# Side-chain swaps in a minibinder for a phage tail assembly protein

The target, a Bacillaceae phage tail assembly protein or possibly one domain of it: MIEVKLTKPIEIDGKKIEVIKLDLEGLTGADILEVERELRANRTQFNILSQETQLAIAARASGIIADELQKLHWSDFLDVTAQVQLFLLGMESEEQETSEKQQ

The starting binder, 74 residues long: SEKRARREALRKKLAPIKKELQRELRSLEEALAEVKDPDSEEGRYIRDQIEYTRASIEAIEHNERLFEIADAND

The site combines a helical stretch of the target, from W74 to L89, with a loop around N47 and L49 and a strand at K5. It offers nonpolar side chains such as L78 and L86 alongside the acidic D76 and D79. The binder meets it with two helices.

Every structure and outcome here is a computed view of the interface, with nothing measured in a lab. Each variant is compared with the working design, the best so far, and every swap is in the binder.

## 1. Y52G

Y52, in the binder's second helix, rests against target Q45. What happens when glycine replaces it?

Prediction: Computed binding holds about level, and Y52 stays. Glycine makes no lasting contact, which suggests that the ring contributes little here.

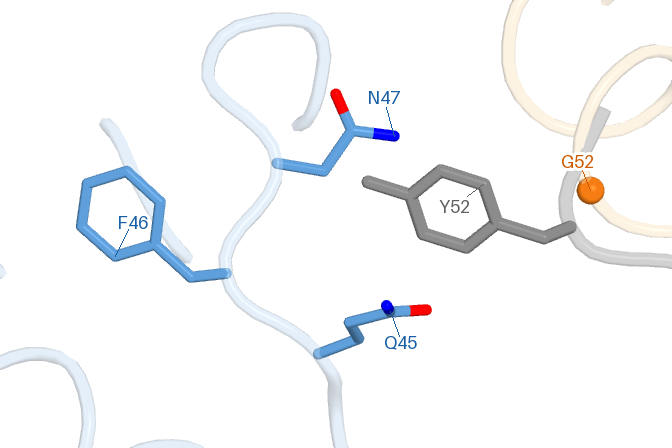
Y52G near target Q45, F46 and N47, with the old side chain in gray, the new residue in orange and the target's residues in blue. Each close-up shows one of several predicted models, with close polar atoms joined by dashes; a bond that most other predictions lack is treated as absent in the text.

## 2. R7Y and L14H

In the first helix, R7 has no stable partner, while L14 lies against target Q85 and L89. How do tyrosine at 7 and histidine at 14 fare?

Prediction: The pair is predicted to boost binding and joins the working design. Y7 covers target L78 and A82, and H14 hydrogen-bonds to target Q85. These gains may outweigh contacts lost by binder K3 and R6, though this variant cannot apportion the credit.

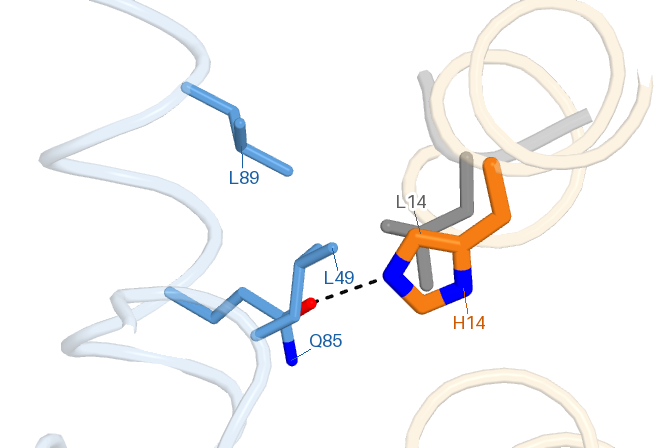
L14H beside target L49, Q85 and L89.

## 3. K3R

Binder K3 only grazes target T7 and D79. What does arginine do in its place?

Prediction: Computed binding goes down sharply, so the swap is dropped. R3 forms a salt bridge with target D79, and binder R6 and Y7 gain contacts. However, binder K13 and H62 lose hydrogen bonds to target S93 and Q51, so in this design a local gain may cost fit elsewhere.

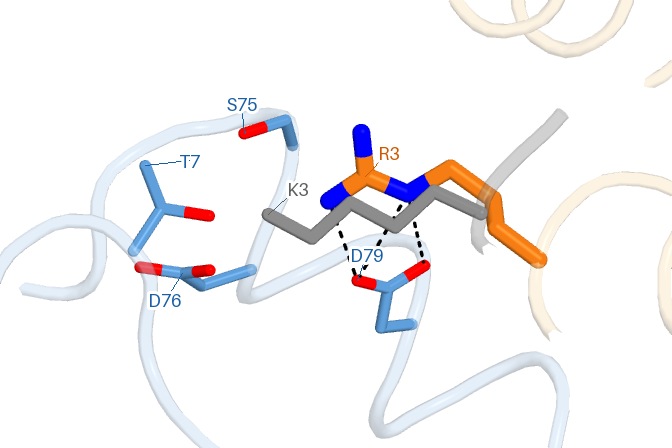
K3R with target T7, S75, D76 and D79.

## 4. A59N

Binder A59 sits against L49 in the target's loop. How does asparagine compare?

Prediction: The variant scores far below the working design and is set aside. N59 touches target L49 and S50, while binder K13 loses its hydrogen bond to target S93. A larger, polar amide probably suits the leucine surface less well than a methyl group.

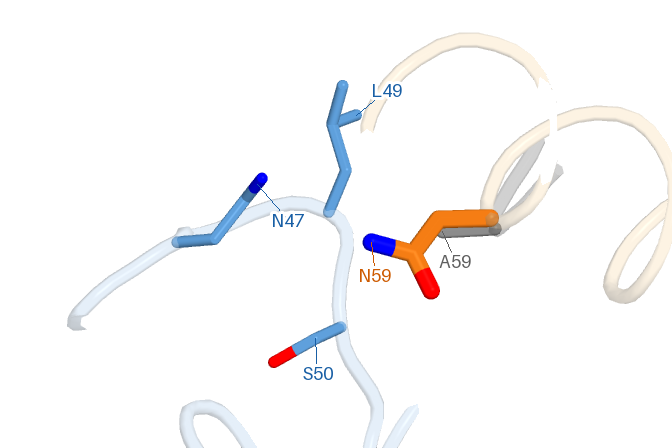
A59N next to target N47, L49 and S50.

## 5. K13M

Binder K13 lies along target L86 and L89 and hydrogen-bonds to S93. What follows from a swap to methionine?

Prediction: Computed binding goes up, and M13 is carried forward. It keeps the leucine contacts without the hydrogen bond. An uncharged, nonpolar chain likely matches this patch better than lysine does.

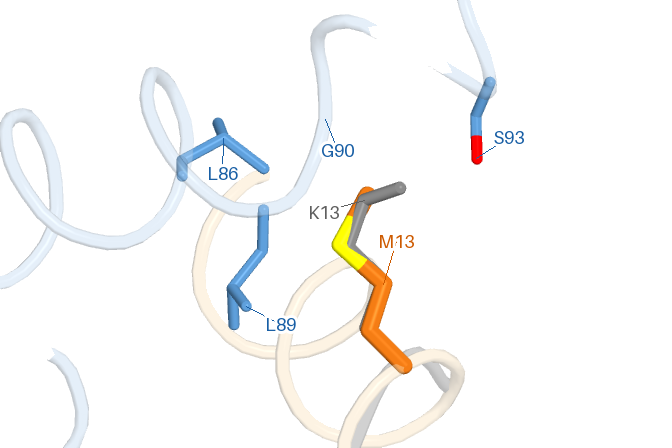
K13M among target L86, L89 and S93.

## 6. Y7I

The ring of binder Y7 covers target L78 and A82. What if isoleucine takes over?

Prediction: The predicted effect is strongly negative, and Y7 remains. I7 has no lasting target contact, and binder Y52 loses a hydrogen bond to the backbone of target F46. Isoleucine seems too short to span the gap that the ring fills.

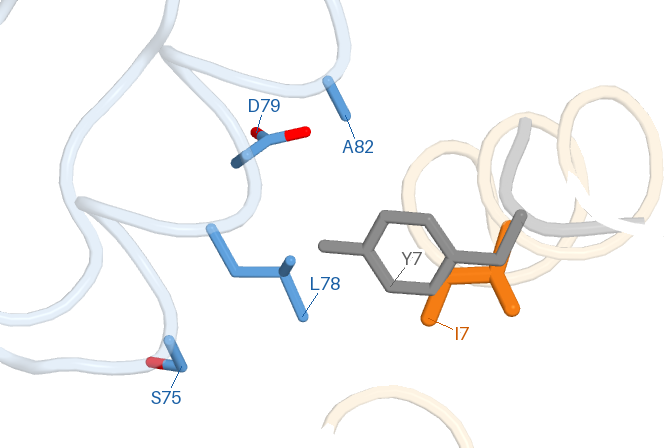
Y7I facing target L78, D79 and A82.

## 7. A9R

Binder A9 just brushes target L86. How does the much longer arginine fare?

Prediction: Computed binding is essentially unchanged, so A9 is kept. R9 reaches target L86 and M91, while binder M13 shifts from L86 to M91. Contact may simply be redistributed.

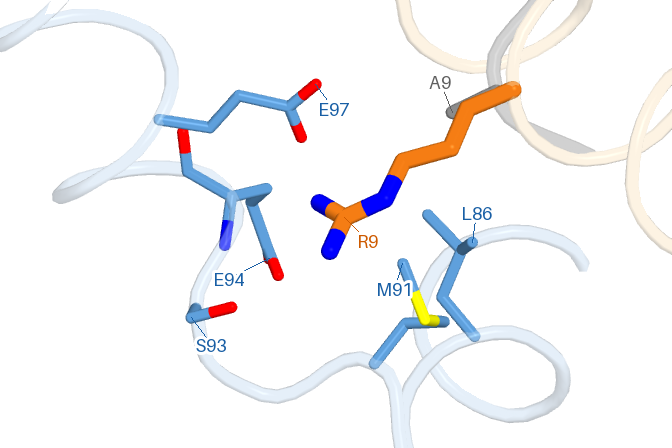
A9R near target L86, M91, E94 and E97.

## 8. M13L

Binder M13 meets target L86 and L89. What does leucine change?

Prediction: The variant scores about even with the working design, which retains M13. L13 touches target L89 and S93. Either nonpolar side chain appears to serve here.

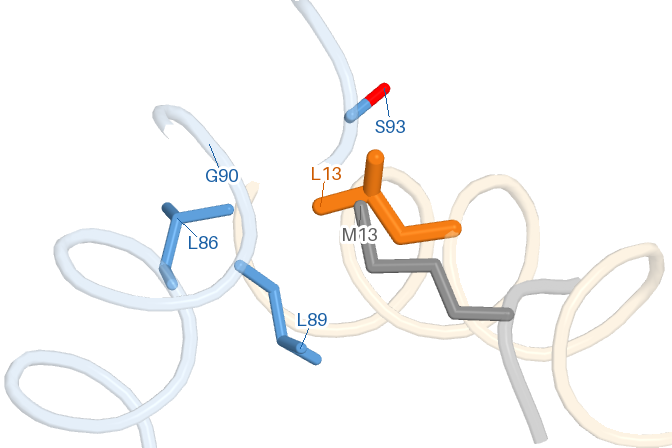
M13L alongside target L86, L89 and S93.

## 9. L66I

Binder L66 presses against target L78. How does its isomer, isoleucine, compare?

Prediction: The swap is predicted to diminish binding greatly and is discarded. I66 still meets target L78, but binder Y7 and F67 lose that residue and A70 leaves target W74. New contacts from binder N63 and N73 do not compensate. Branching nearer the backbone may disturb the surrounding packing.

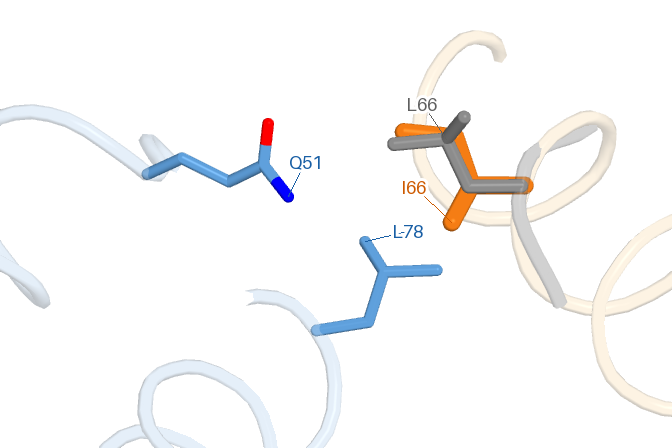
L66I with target Q51 and L78.

## 10. L10I

Binder L10 nestles among target A82, Q85 and L86. What does isoleucine do here?

Prediction: The predicted effect is neutral, and L10 stays. I10 loses target Q85 but keeps A82 and L86, so those nonpolar contacts may be enough.

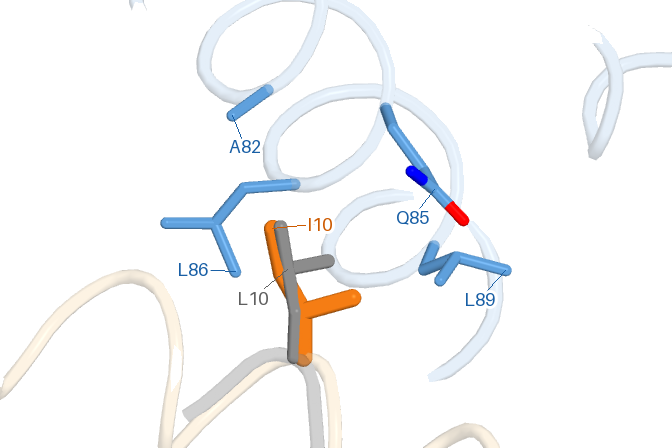
L10I among target A82, Q85, L86 and L89.

## 11. A55Q and A70I

Binder A55 has no regular contact with the target, and A70 rests on target W74. What happens with glutamine at 55 and isoleucine at 70?

Prediction: Computed binding goes down steeply, and both alanines remain. Q55 skims target Q45. I70 meets target L78 instead of W74, and binder F67 loses its hold on L78. Crowding at 70 is plausible, but neither swap is tested alone.

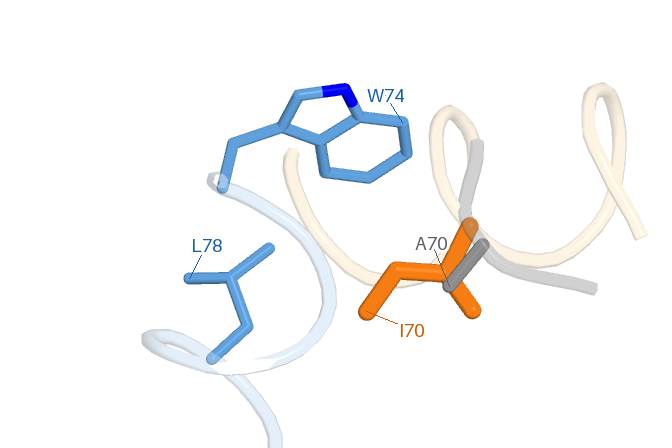
A70I beside target W74 and L78.

## 12. F67L and N73L

Binder F67 contacts target L78, while N73 scarcely reaches target W74. What if both become leucine?

Prediction: This variant scores far below the working design, and neither swap is kept. L67 retains target L78 and L73 settles against W74, but binder Y7 loses target A82. The contacts do not clearly explain so large a drop or single out either swap.

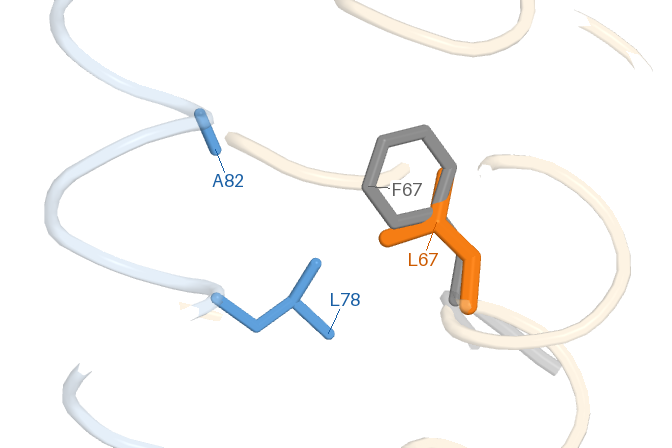
F67L near target L78 and A82.

## 13. L10H and I17T

Binder L10 touches target A82, Q85 and L86, and I17 leans on target L89. How do histidine at 10 and threonine at 17 fare?

Prediction: The pair is predicted to diminish binding severely and is dropped. The binder cannot be placed reliably on the target, so its new contacts are unknown. Making this nonpolar face more polar may be responsible, through either swap or both.

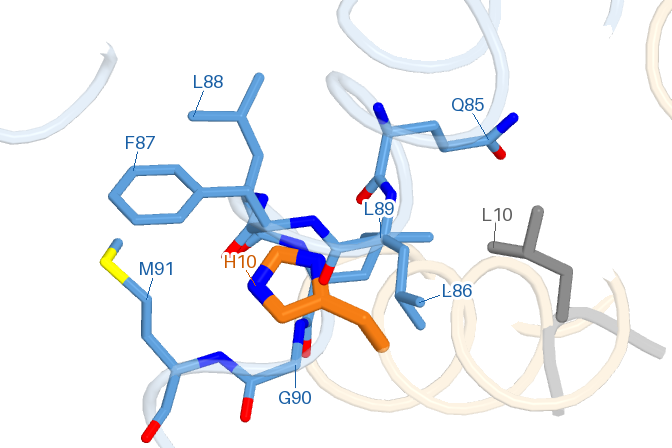
L10H, overlaid on the working design's pose, near target Q85, L86 and L89.

## 14. F67Y

Binder F67 lies against target L78. What does adding a hydroxyl to its ring do?

Prediction: The predicted effect is negative, so F67 stays. Y67 keeps the contact and adds a hydrogen bond to target Q85. That bond may not repay the cost of taking the hydroxyl out of water.

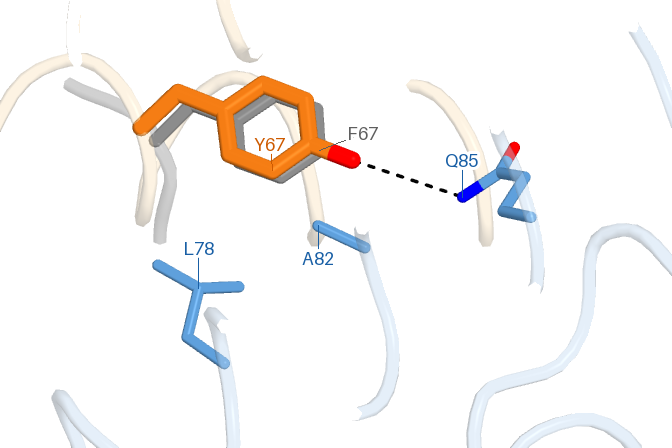
F67Y with target L78, A82 and Q85.

## 15. K3R

In the working design, which now carries M13, K3 rests against target D79. What does arginine do in this setting?

Prediction: Computed binding goes up, and R3 is adopted. It forms salt bridges with target D76 and D79, still lies against D79, and hydrogen-bonds to the backbone of target K5 and S75. Binder Y7 also gains a hydrogen bond to target D79.

Only K13M separates this variant from variant 3. Perhaps methionine lets the helix settle where arginine's broad, charged tip can engage several partners without a cost elsewhere.

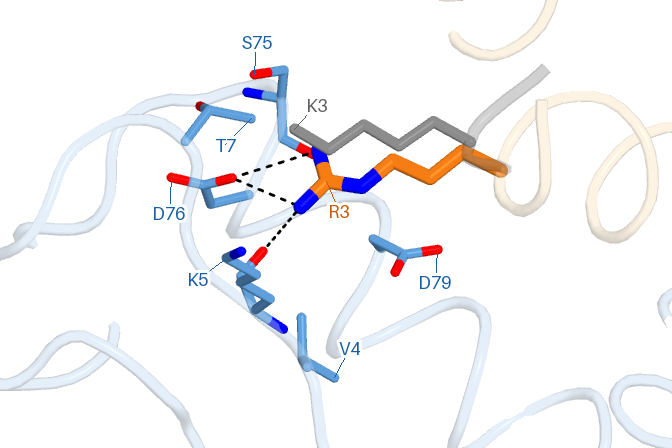
K3R among target K5, S75, D76 and D79.

## 16. R6T and E68R

Binder R6 forms a salt bridge with target D79 and touches Q83 and L86, while binder E68 has no consistent target partner. What follows from threonine at 6 and arginine at 68?

Prediction: The variant scores below the working design and is set aside. T6 hydrogen-bonds to target Q83 and touches L86 but lacks the salt bridge, and R68 finds no partner. Binder R3 also loses its links to target K5, S75 and D76. A disrupted polar network is a likely cause, though the charge reversal at 68 could contribute.

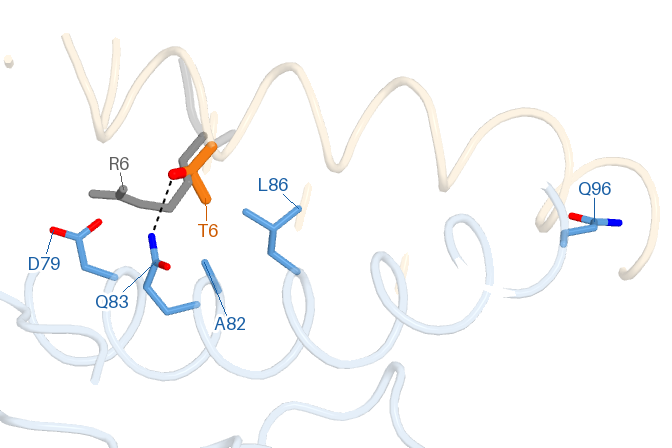
R6T near target D79, Q83 and L86.

## The final design and what the target favors

The best design overall carries K3R, R7Y, K13M and L14H. It scores far above the start, and its interface is predicted with confidence.

Its sequence: SERRARYEALRKMHAPIKKELQRELRSLEEALAEVKDPDSEEGRYIRDQIEYTRASIEAIEHNERLFEIADAND

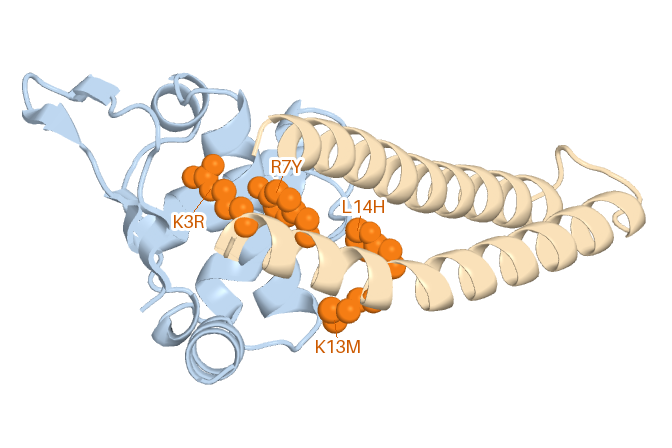
The final complex, with the target in pale blue, the binder in pale orange and the side chains that differ from the start as orange spheres.

On the binder's first helix, the predictions favor arginines at 3 and 6 facing the target's acidic patch, although R3 helps only in the variant carrying M13. They also favor tyrosine at 7, reaching target L78 and A82, and nonpolar side chains along target L86 and L89: leucine or isoleucine at 10, and methionine or leucine at 13. Binder I17 extends that face, and H14 supplies a hydrogen bond to target Q85, though neither is varied alone.

On the second helix, they favor keeping the original fit: small A59 against target L49, L66 and F67 against target L78, and probably small A70 against target W74. The ring at binder position 52 appears dispensable, at least in the starting design.

The predictions argue against isoleucine at 7 or 66, asparagine at 59, tyrosine at 67, and polar residues at 10 and 17 together. The paired swaps that remove R6, F67 or A70 are disfavored too. An added contact alone is a poor guide to computed binding, because the rest of the interface can shift around it.